Substitutions in a minibinder against 2-amino-4-deoxychorismate dehydrogenase

The target is bacterial 2-amino-4-deoxychorismate dehydrogenase.

Target sequence: MKVLGIAGSPREKSNSLYYLNCALEEIEKAGIATEVIALRDKKIEPCSACYDCREARLCTINDDFGEIFDKMLKAEGIVLSTPVYVSSITVPLMSVLQRSAFVAHWGGKMLMGKVGAPITVAQRAGQNMALSQMLMWYFFNGMTVPGSIYWNVCIAGTRGARDPEKDEIGIQTLKAFGKNMSAVMKKIFV

Starting binder sequence: MSPERVESAIEVMARLAREGRSKSADRVQGVLVNHARREGDEALLRRILEIAARAEEEYRRSQ

Predicted structure:
Amino acid sequence: MKVLGIAGSPREKSNSLYYLNCALEEIEKAGIATEVIALRDKKIEPCSACYDCREARLCTINDDFGEIFDKMLKAEGIVLSTPVYVSSITVPLMSVLQRSAFVAHWGGKMLMGKVGAPITVAQRAGQNMALSQMLMWYFFNGMTVPGSIYWNVCIAGTRGARDPEKDEIGIQTLKAFGKNMSAVMKKIFV
Amino acid sequence: MSPERVESAIEVMARLAREGRSKSADRVQGVLVNHARREGDEALLRRILEIAARAEEEYRRSQ
Repeated sequence: MKVLGIAGSPREKSNSLYYLNCALEEIEKAGIATEVIALRDKKIEPCSACYDCREARLCTINDDFGEIFDKMLKAEGIVLSTPVYVSSITVPLMSVLQRSAFVAHWGGKMLMGKVGAPITVAQRAGQNMALSQMLMWYFFNGMTVPGSIYWNVCIAGTRGARDPEKDEIGIQTLKAFGKNMSAVMKKIFV
Repeated sequence: MSPERVESAIEVMARLAREGRSKSADRVQGVLVNHARREGDEALLRRILEIAARAEEEYRRSQ
């Protein structure tokens, strides 16, 4: 079993990556392998609405999306983590979600039955709106979403703002989420 | 990309080329070529290019 974590932040050392690792560390403690893709390093164009994937069952935009989608297919779990920009997820992450949803849909439910949940972080607000966007992606793809003790909503800022290490509720939530996701995956796949 | 998905995409590329839908066929070909090059699979790369050329020739003959 393997879990793919996708970090949507444009920054090298991001709060969203910190929180993603809180969950993935608990998943690894449970004996499940993890991998992280940081989208900051990737070229990911927006969907062009060409609908090539309807026949080809792959996205024909020749950038880094194809490699990411191949890793999504190989993983039993997919965890998304993103900062909140103006109540939304980052543009690269939205591009991954839209293109993967189209390819998976036309490819015969290619993401069906996978497990995962989203993580959001912001200094003040917008986390639940961004979380809801990502939850719809999980639902549309026929995935199972394990819960936690709260929403996977985290409070942190950058450049001397609130440190993620001081977000006790956020950290507890993501560790509990990681433990619960691991338990669910072991019941579904093993 | 799984071998099964590669073969399916080659079939689609060839069909699009035979139908004269050259822009769509070229886009599928580009992804297949990129995959073969990333894998270092020269035999696959050669096969993709040969199939594309043959399908384009078939279209040209049908005109």

All structures and binding outcomes described here are computed predictions, and none has been measured in an experiment.

The first mutant carries p.Leu16Phe, in helix 1 of the binder, and is predicted to bind about as well as the starting design. Leu16 only grazes target Glu55, whereas the phenylalanine ring rests against it, and binder Ser24 gains a hydrogen bond to target Asp52. These additions apparently count for little, and the starting design remains the parent sequence, the best so far and the basis for the next substitution.

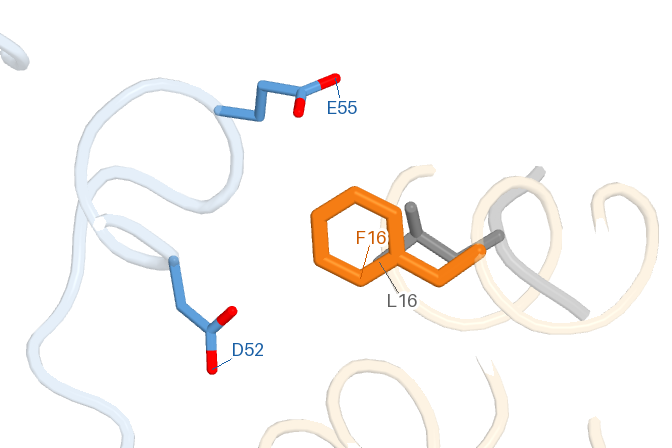
The site of p.Leu16Phe, with the old side chain in gray, the new one in orange, and target Asp52 and Glu55 in blue. These views use one predicted model apiece and draw its polar contacts as dashes; the text counts only contacts that most of the models share.

With p.Asn34Arg, in helix 2, predicted engagement of the target strengthens. Asn34 lies against target Asn62 and hydrogen bonds to it. Arginine gives up that bond but touches both Asn62 and Asp63 and forms salt bridges with target Asp64 and Glu67. A long, positively charged side chain seems to suit this acidic stretch better than a short, neutral amide. Arg34 enters the parent sequence.

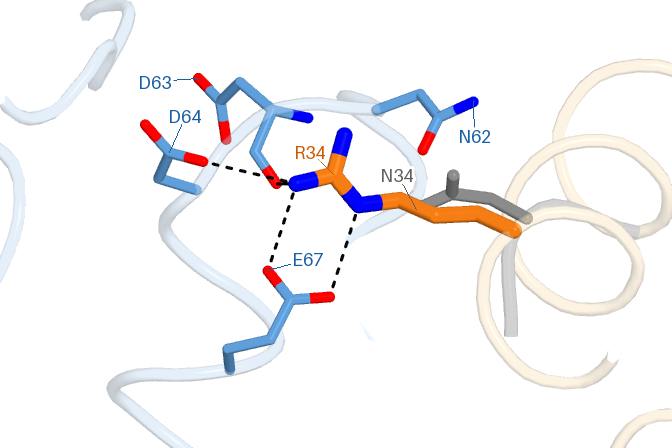
The p.Asn34Arg substitution beside target Asn62, Asp63, Asp64 and Glu67.

For p.Val28Leu, also in helix 2, the computed verdict on binding is neutral. Valine scarcely reaches target Ala56 and Thr60, while the longer leucine packs against both and against Leu58. Binder Ser24 also gains a hydrogen bond to target Asp52, and binder Val31 meets target Asn62. The contacts do not explain why this brings no benefit. The parent sequence keeps valine.

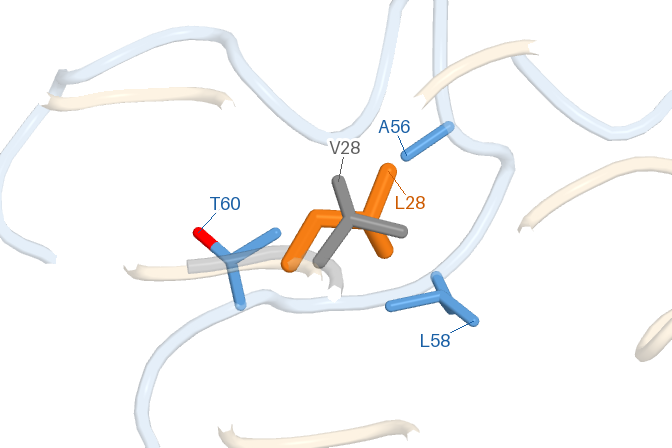
The p.Val28Leu substitution with target Ala56, Leu58 and Thr60.

The prediction for p.Arg34Tyr is that binding is sharply down. Tyrosine still leans on target Asn62, but the contact with Asp63 and the salt bridges to Asp64 and Glu67 disappear. The backbone of binder Gly30 also loses its hydrogen bond to target Asn62. Since tyrosine is large too, the advantage of arginine probably lies in charge and flexible reach more than in bulk. Arg34 stays.

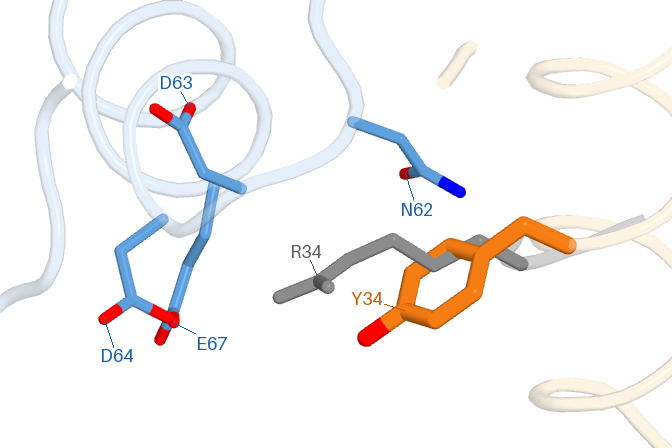
Target Asn62, Asp63, Asp64 and Glu67 around the site of p.Arg34Tyr.

The p.Arg38Tyr mutant is expected to bind the target less well than the parent sequence. Arg38, one turn along helix 2 from Arg34, lies against target Glu67 and forms a salt bridge with it. Tyrosine finds no lasting contact with the target, presumably because a neutral ring cannot replace the attraction between opposite charges. The substitution is dropped.

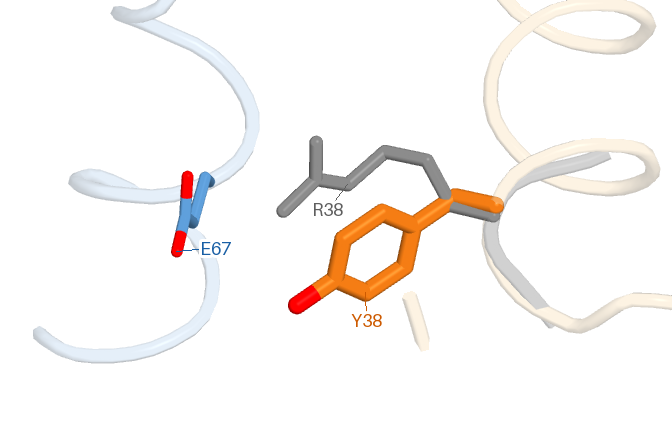
The p.Arg38Tyr substitution and target Glu67.

Modelled engagement of the target increases with p.Leu16Trp, in helix 1. Where leucine only brushes target Glu55, tryptophan packs against Asp52 and Glu55 and hydrogen bonds to the latter. Binder Val31 also gains contact with target Asn62. The indole ring is broader than that of phenylalanine and carries an NH donor, and either feature could explain why the two aromatic residues fare differently. Trp16 joins Arg34 in the parent sequence.

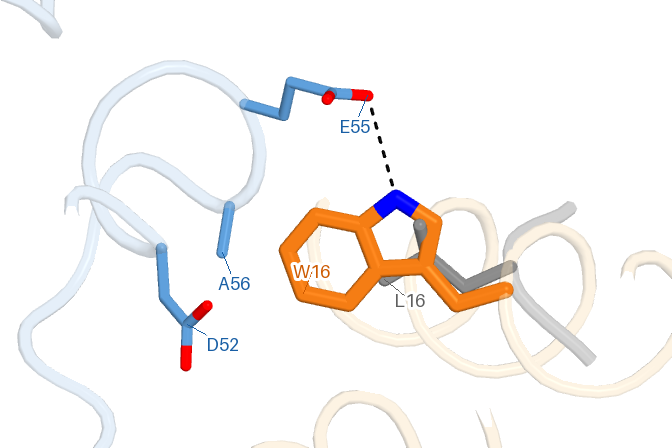
The p.Leu16Trp substitution beside target Asp52, Glu55 and Ala56.

In the case of p.Ala43Glu, in helix 3, the predicted effect on binding is neutral. Neither alanine nor glutamate makes a stable contact with the target, so the new charge has no evident partner there. A hydrogen bond appears between binder Arg34 and the backbone of target Asp63, without apparent benefit. The parent sequence is unchanged.

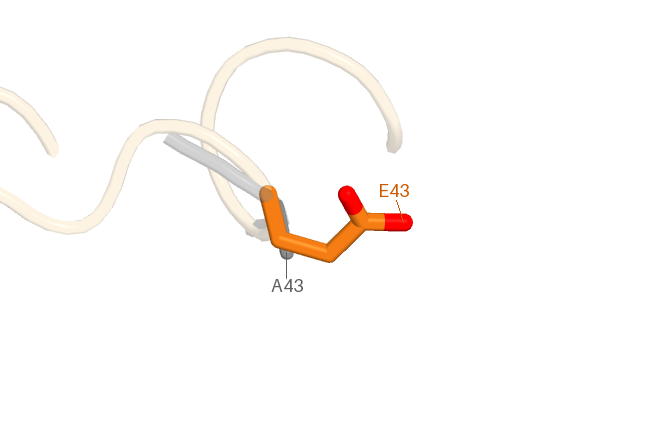
The site of p.Ala43Glu, with no target residue near enough to be drawn.

For p.Val31Leu, in helix 2, computed binding is down. Valine sits against target Leu58, Thr60 and Asn62, and leucine keeps only the latter two. Binder Met1 also loses touch with target Leu58, and binder Arg34 no longer packs against target Asn62. New hydrogen bonds, from binder Arg27 to target Thr60 and from Arg34 to target Asn62 and the Asp63 backbone, do not compensate. The compact valine probably fits better and preserves the hydrophobic packing around Leu58, and it is retained.

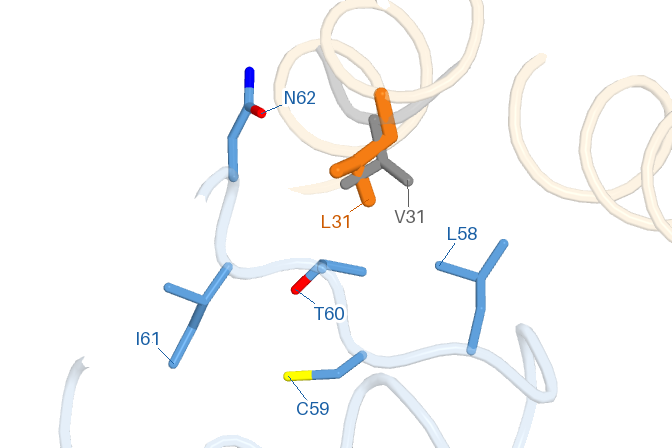
The p.Val31Leu substitution against the target loop from Leu58 to Asn62.

The p.Arg21Lys mutant, altered in the loop between helices 1 and 2, is predicted to bind about as well as the parent sequence. Arginine forms a salt bridge with target Glu55, whereas lysine keeps the charge but has no persistent contact. This bridge may be dispensable because binder Arg15 and Trp16 already engage the same glutamate. Lysine is not carried forward.

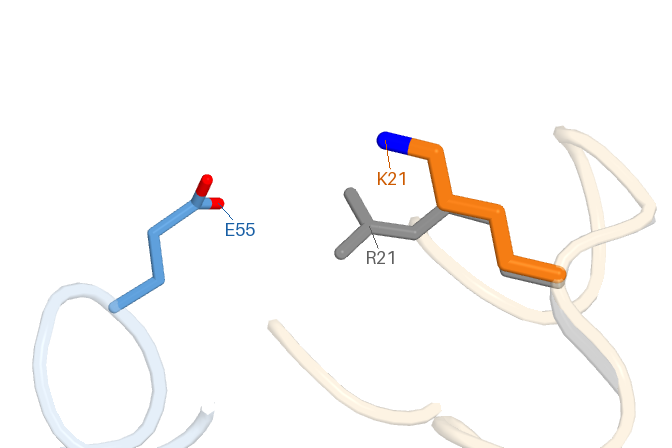
The p.Arg21Lys substitution and target Glu55.

With p.Arg5Lys, in helix 1, predicted engagement of the target weakens greatly. Arg5 hydrogen bonds to the backbone of target Arg57, forms a salt bridge with Asp70, and rests on Leu73 and Met110. Lysine merely skims Arg57 and Met110. Positive charge alone is evidently insufficient: the flat guanidinium group of arginine can bond in several directions at once, which the shorter lysine probably cannot reproduce here. Arg5 stays.

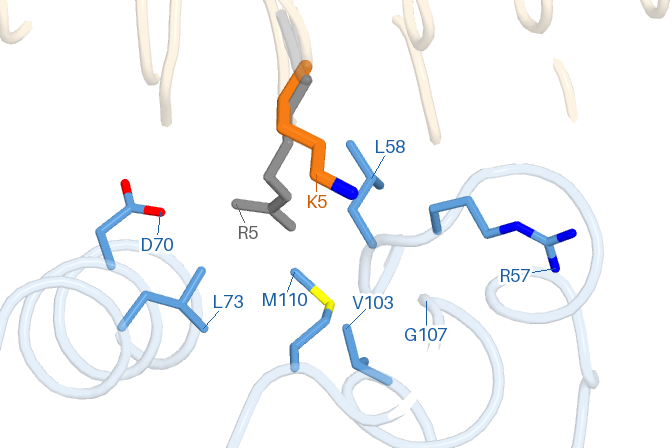
The site of p.Arg5Lys among target residues including Arg57, Asp70, Leu73 and Met110.

For p.Arg15Pro, the modelled verdict on binding is unfavorable. The salt bridge from Arg15 to target Glu55 is lost, and proline makes no stable contact in its place. Proline also lacks a backbone NH and may disturb helix 1, so the cost cannot be assigned to charge alone. Binder Arg5, Ser24 and Arg27 gain interactions with target Phe69, Asp52 and Thr60, respectively, but these do not offset it. Arg15 is kept.

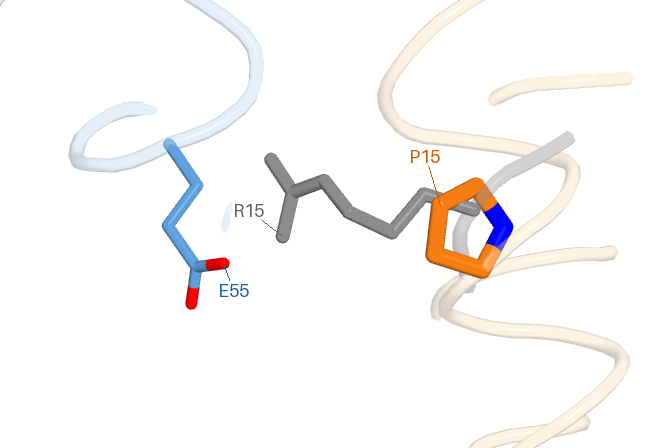
Target Glu55 near the site of p.Arg15Pro.

The prediction for p.Val28Thr, in helix 2, is that binding is up. Valine lightly touches target Ala56 and Thr60, and threonine only grazes Thr60, so direct contact does not explain the gain. Elsewhere, binder Ala9 settles against target Leu58, and binder Ser24 and Arg27 form hydrogen bonds to target Asp52 and Thr60, respectively. Meanwhile binder Arg5 and Arg34 lose their packing against target Leu73 and Asn62, and Trp16 loses its hydrogen bond to target Glu55. Threonine, similar in shape to valine but polar, may let the helices seat a little differently, in a way that the larger leucine does not. Thr28 enters the parent sequence.

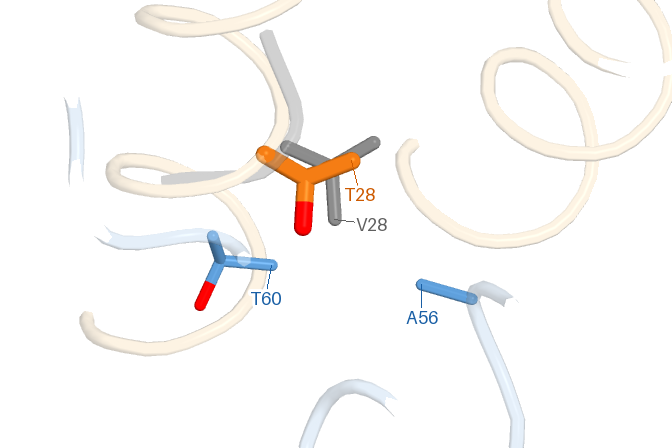
The p.Val28Thr substitution with target Ala56 and Thr60.

The p.Ile51Thr mutant is expected to bind about as well as this new parent sequence. Position 51 lies in helix 3, and neither residue has a lasting contact with the target, which probably explains why a smaller, more polar side chain makes little difference. Isoleucine remains.

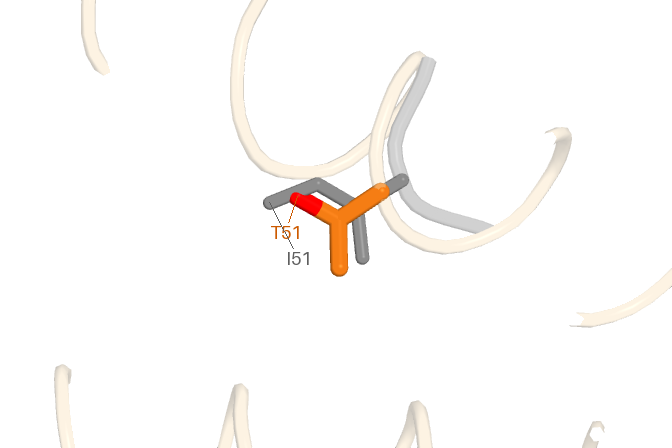
The site of p.Ile51Thr, with no target residue close enough to show.

Computed engagement of the target falls steeply with p.Ala9Gln, in helix 1. The methyl group of alanine fits against target Leu58, but with glutamine the binder cannot be placed reliably on the target, so no new contacts can be described. A plausible inference is that this tight, nonpolar spot has no room for a long, polar side chain. Ala9 is retained.

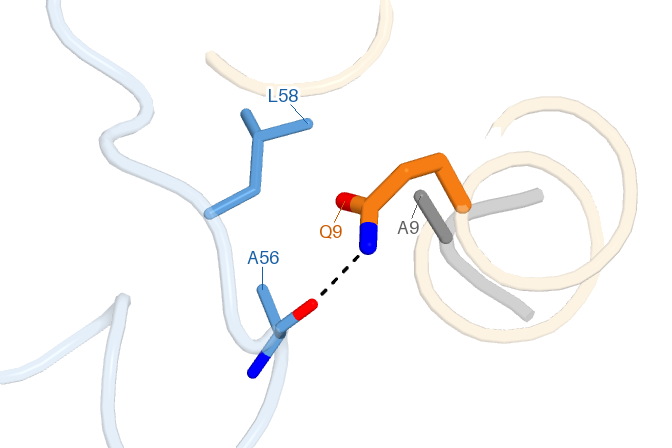
The p.Ala9Gln substitution with target Ala56 and Leu58.

For p.Glu56Arg, in helix 3 of the binder, the predicted verdict on binding is neutral. Neither side chain stays in contact with the target. Added positive charge thus seems to offer little without an acidic partner in reach, and the substitution is not adopted.

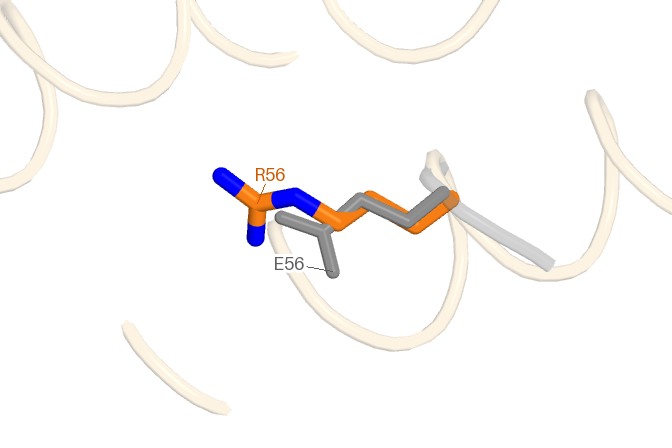
The site of p.Glu56Arg, with no target residue within drawing range.

The best design overall combines p.Leu16Trp, p.Val28Thr and p.Asn34Arg. It is predicted to bind far better than the starting design, and its interface is modelled with confidence.

Final binder sequence: MSPERVESAIEVMARWAREGRSKSADRTQGVLVRHARREGDEALLRRILEIAARAEEEYRRSQ

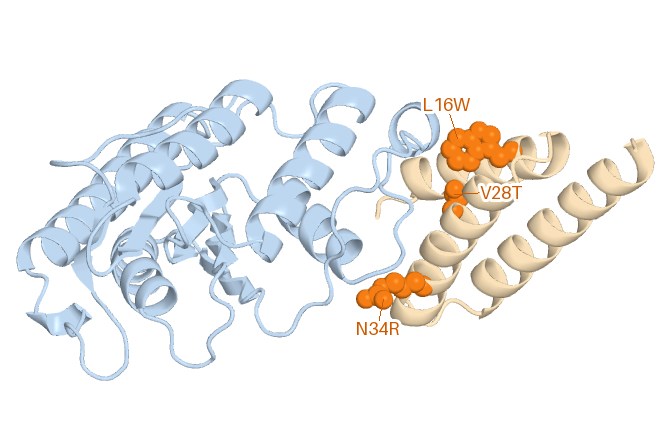
The whole final complex, with the target in pale blue, the binder in pale orange, and the substituted side chains Trp16, Thr28 and Arg34 as orange spheres.

Against this target, the predictions favor a binder whose first two helices bring arginines to the acidic residues around a small hydrophobic patch. Binder Arg5 links target Asp70 to the Arg57 backbone, Arg15 pairs with target Glu55, and Arg27 with target Asp52. Binder Arg34 bridges target Asp64 and Glu67, with Arg38 also holding Glu67. At binder position 16, the preference is for a broad tryptophan ring lying across target Asp52, Glu55 and Ala56. Near target Leu58 and Thr60, it is for compact side chains: alanine at binder position 9, threonine at 28 and valine at 31.

The predictions disfavor lysine at binder position 5, glutamine at 9, proline at 15, leucine at 31 and tyrosine at 34 or 38. They are largely indifferent to lysine at 21 and to the substitutions tried in helix 3. Even an exchange between similar residues can therefore be costly in one place and harmless in another, and what the predictions reward is a charge and shape matched to the local target surface.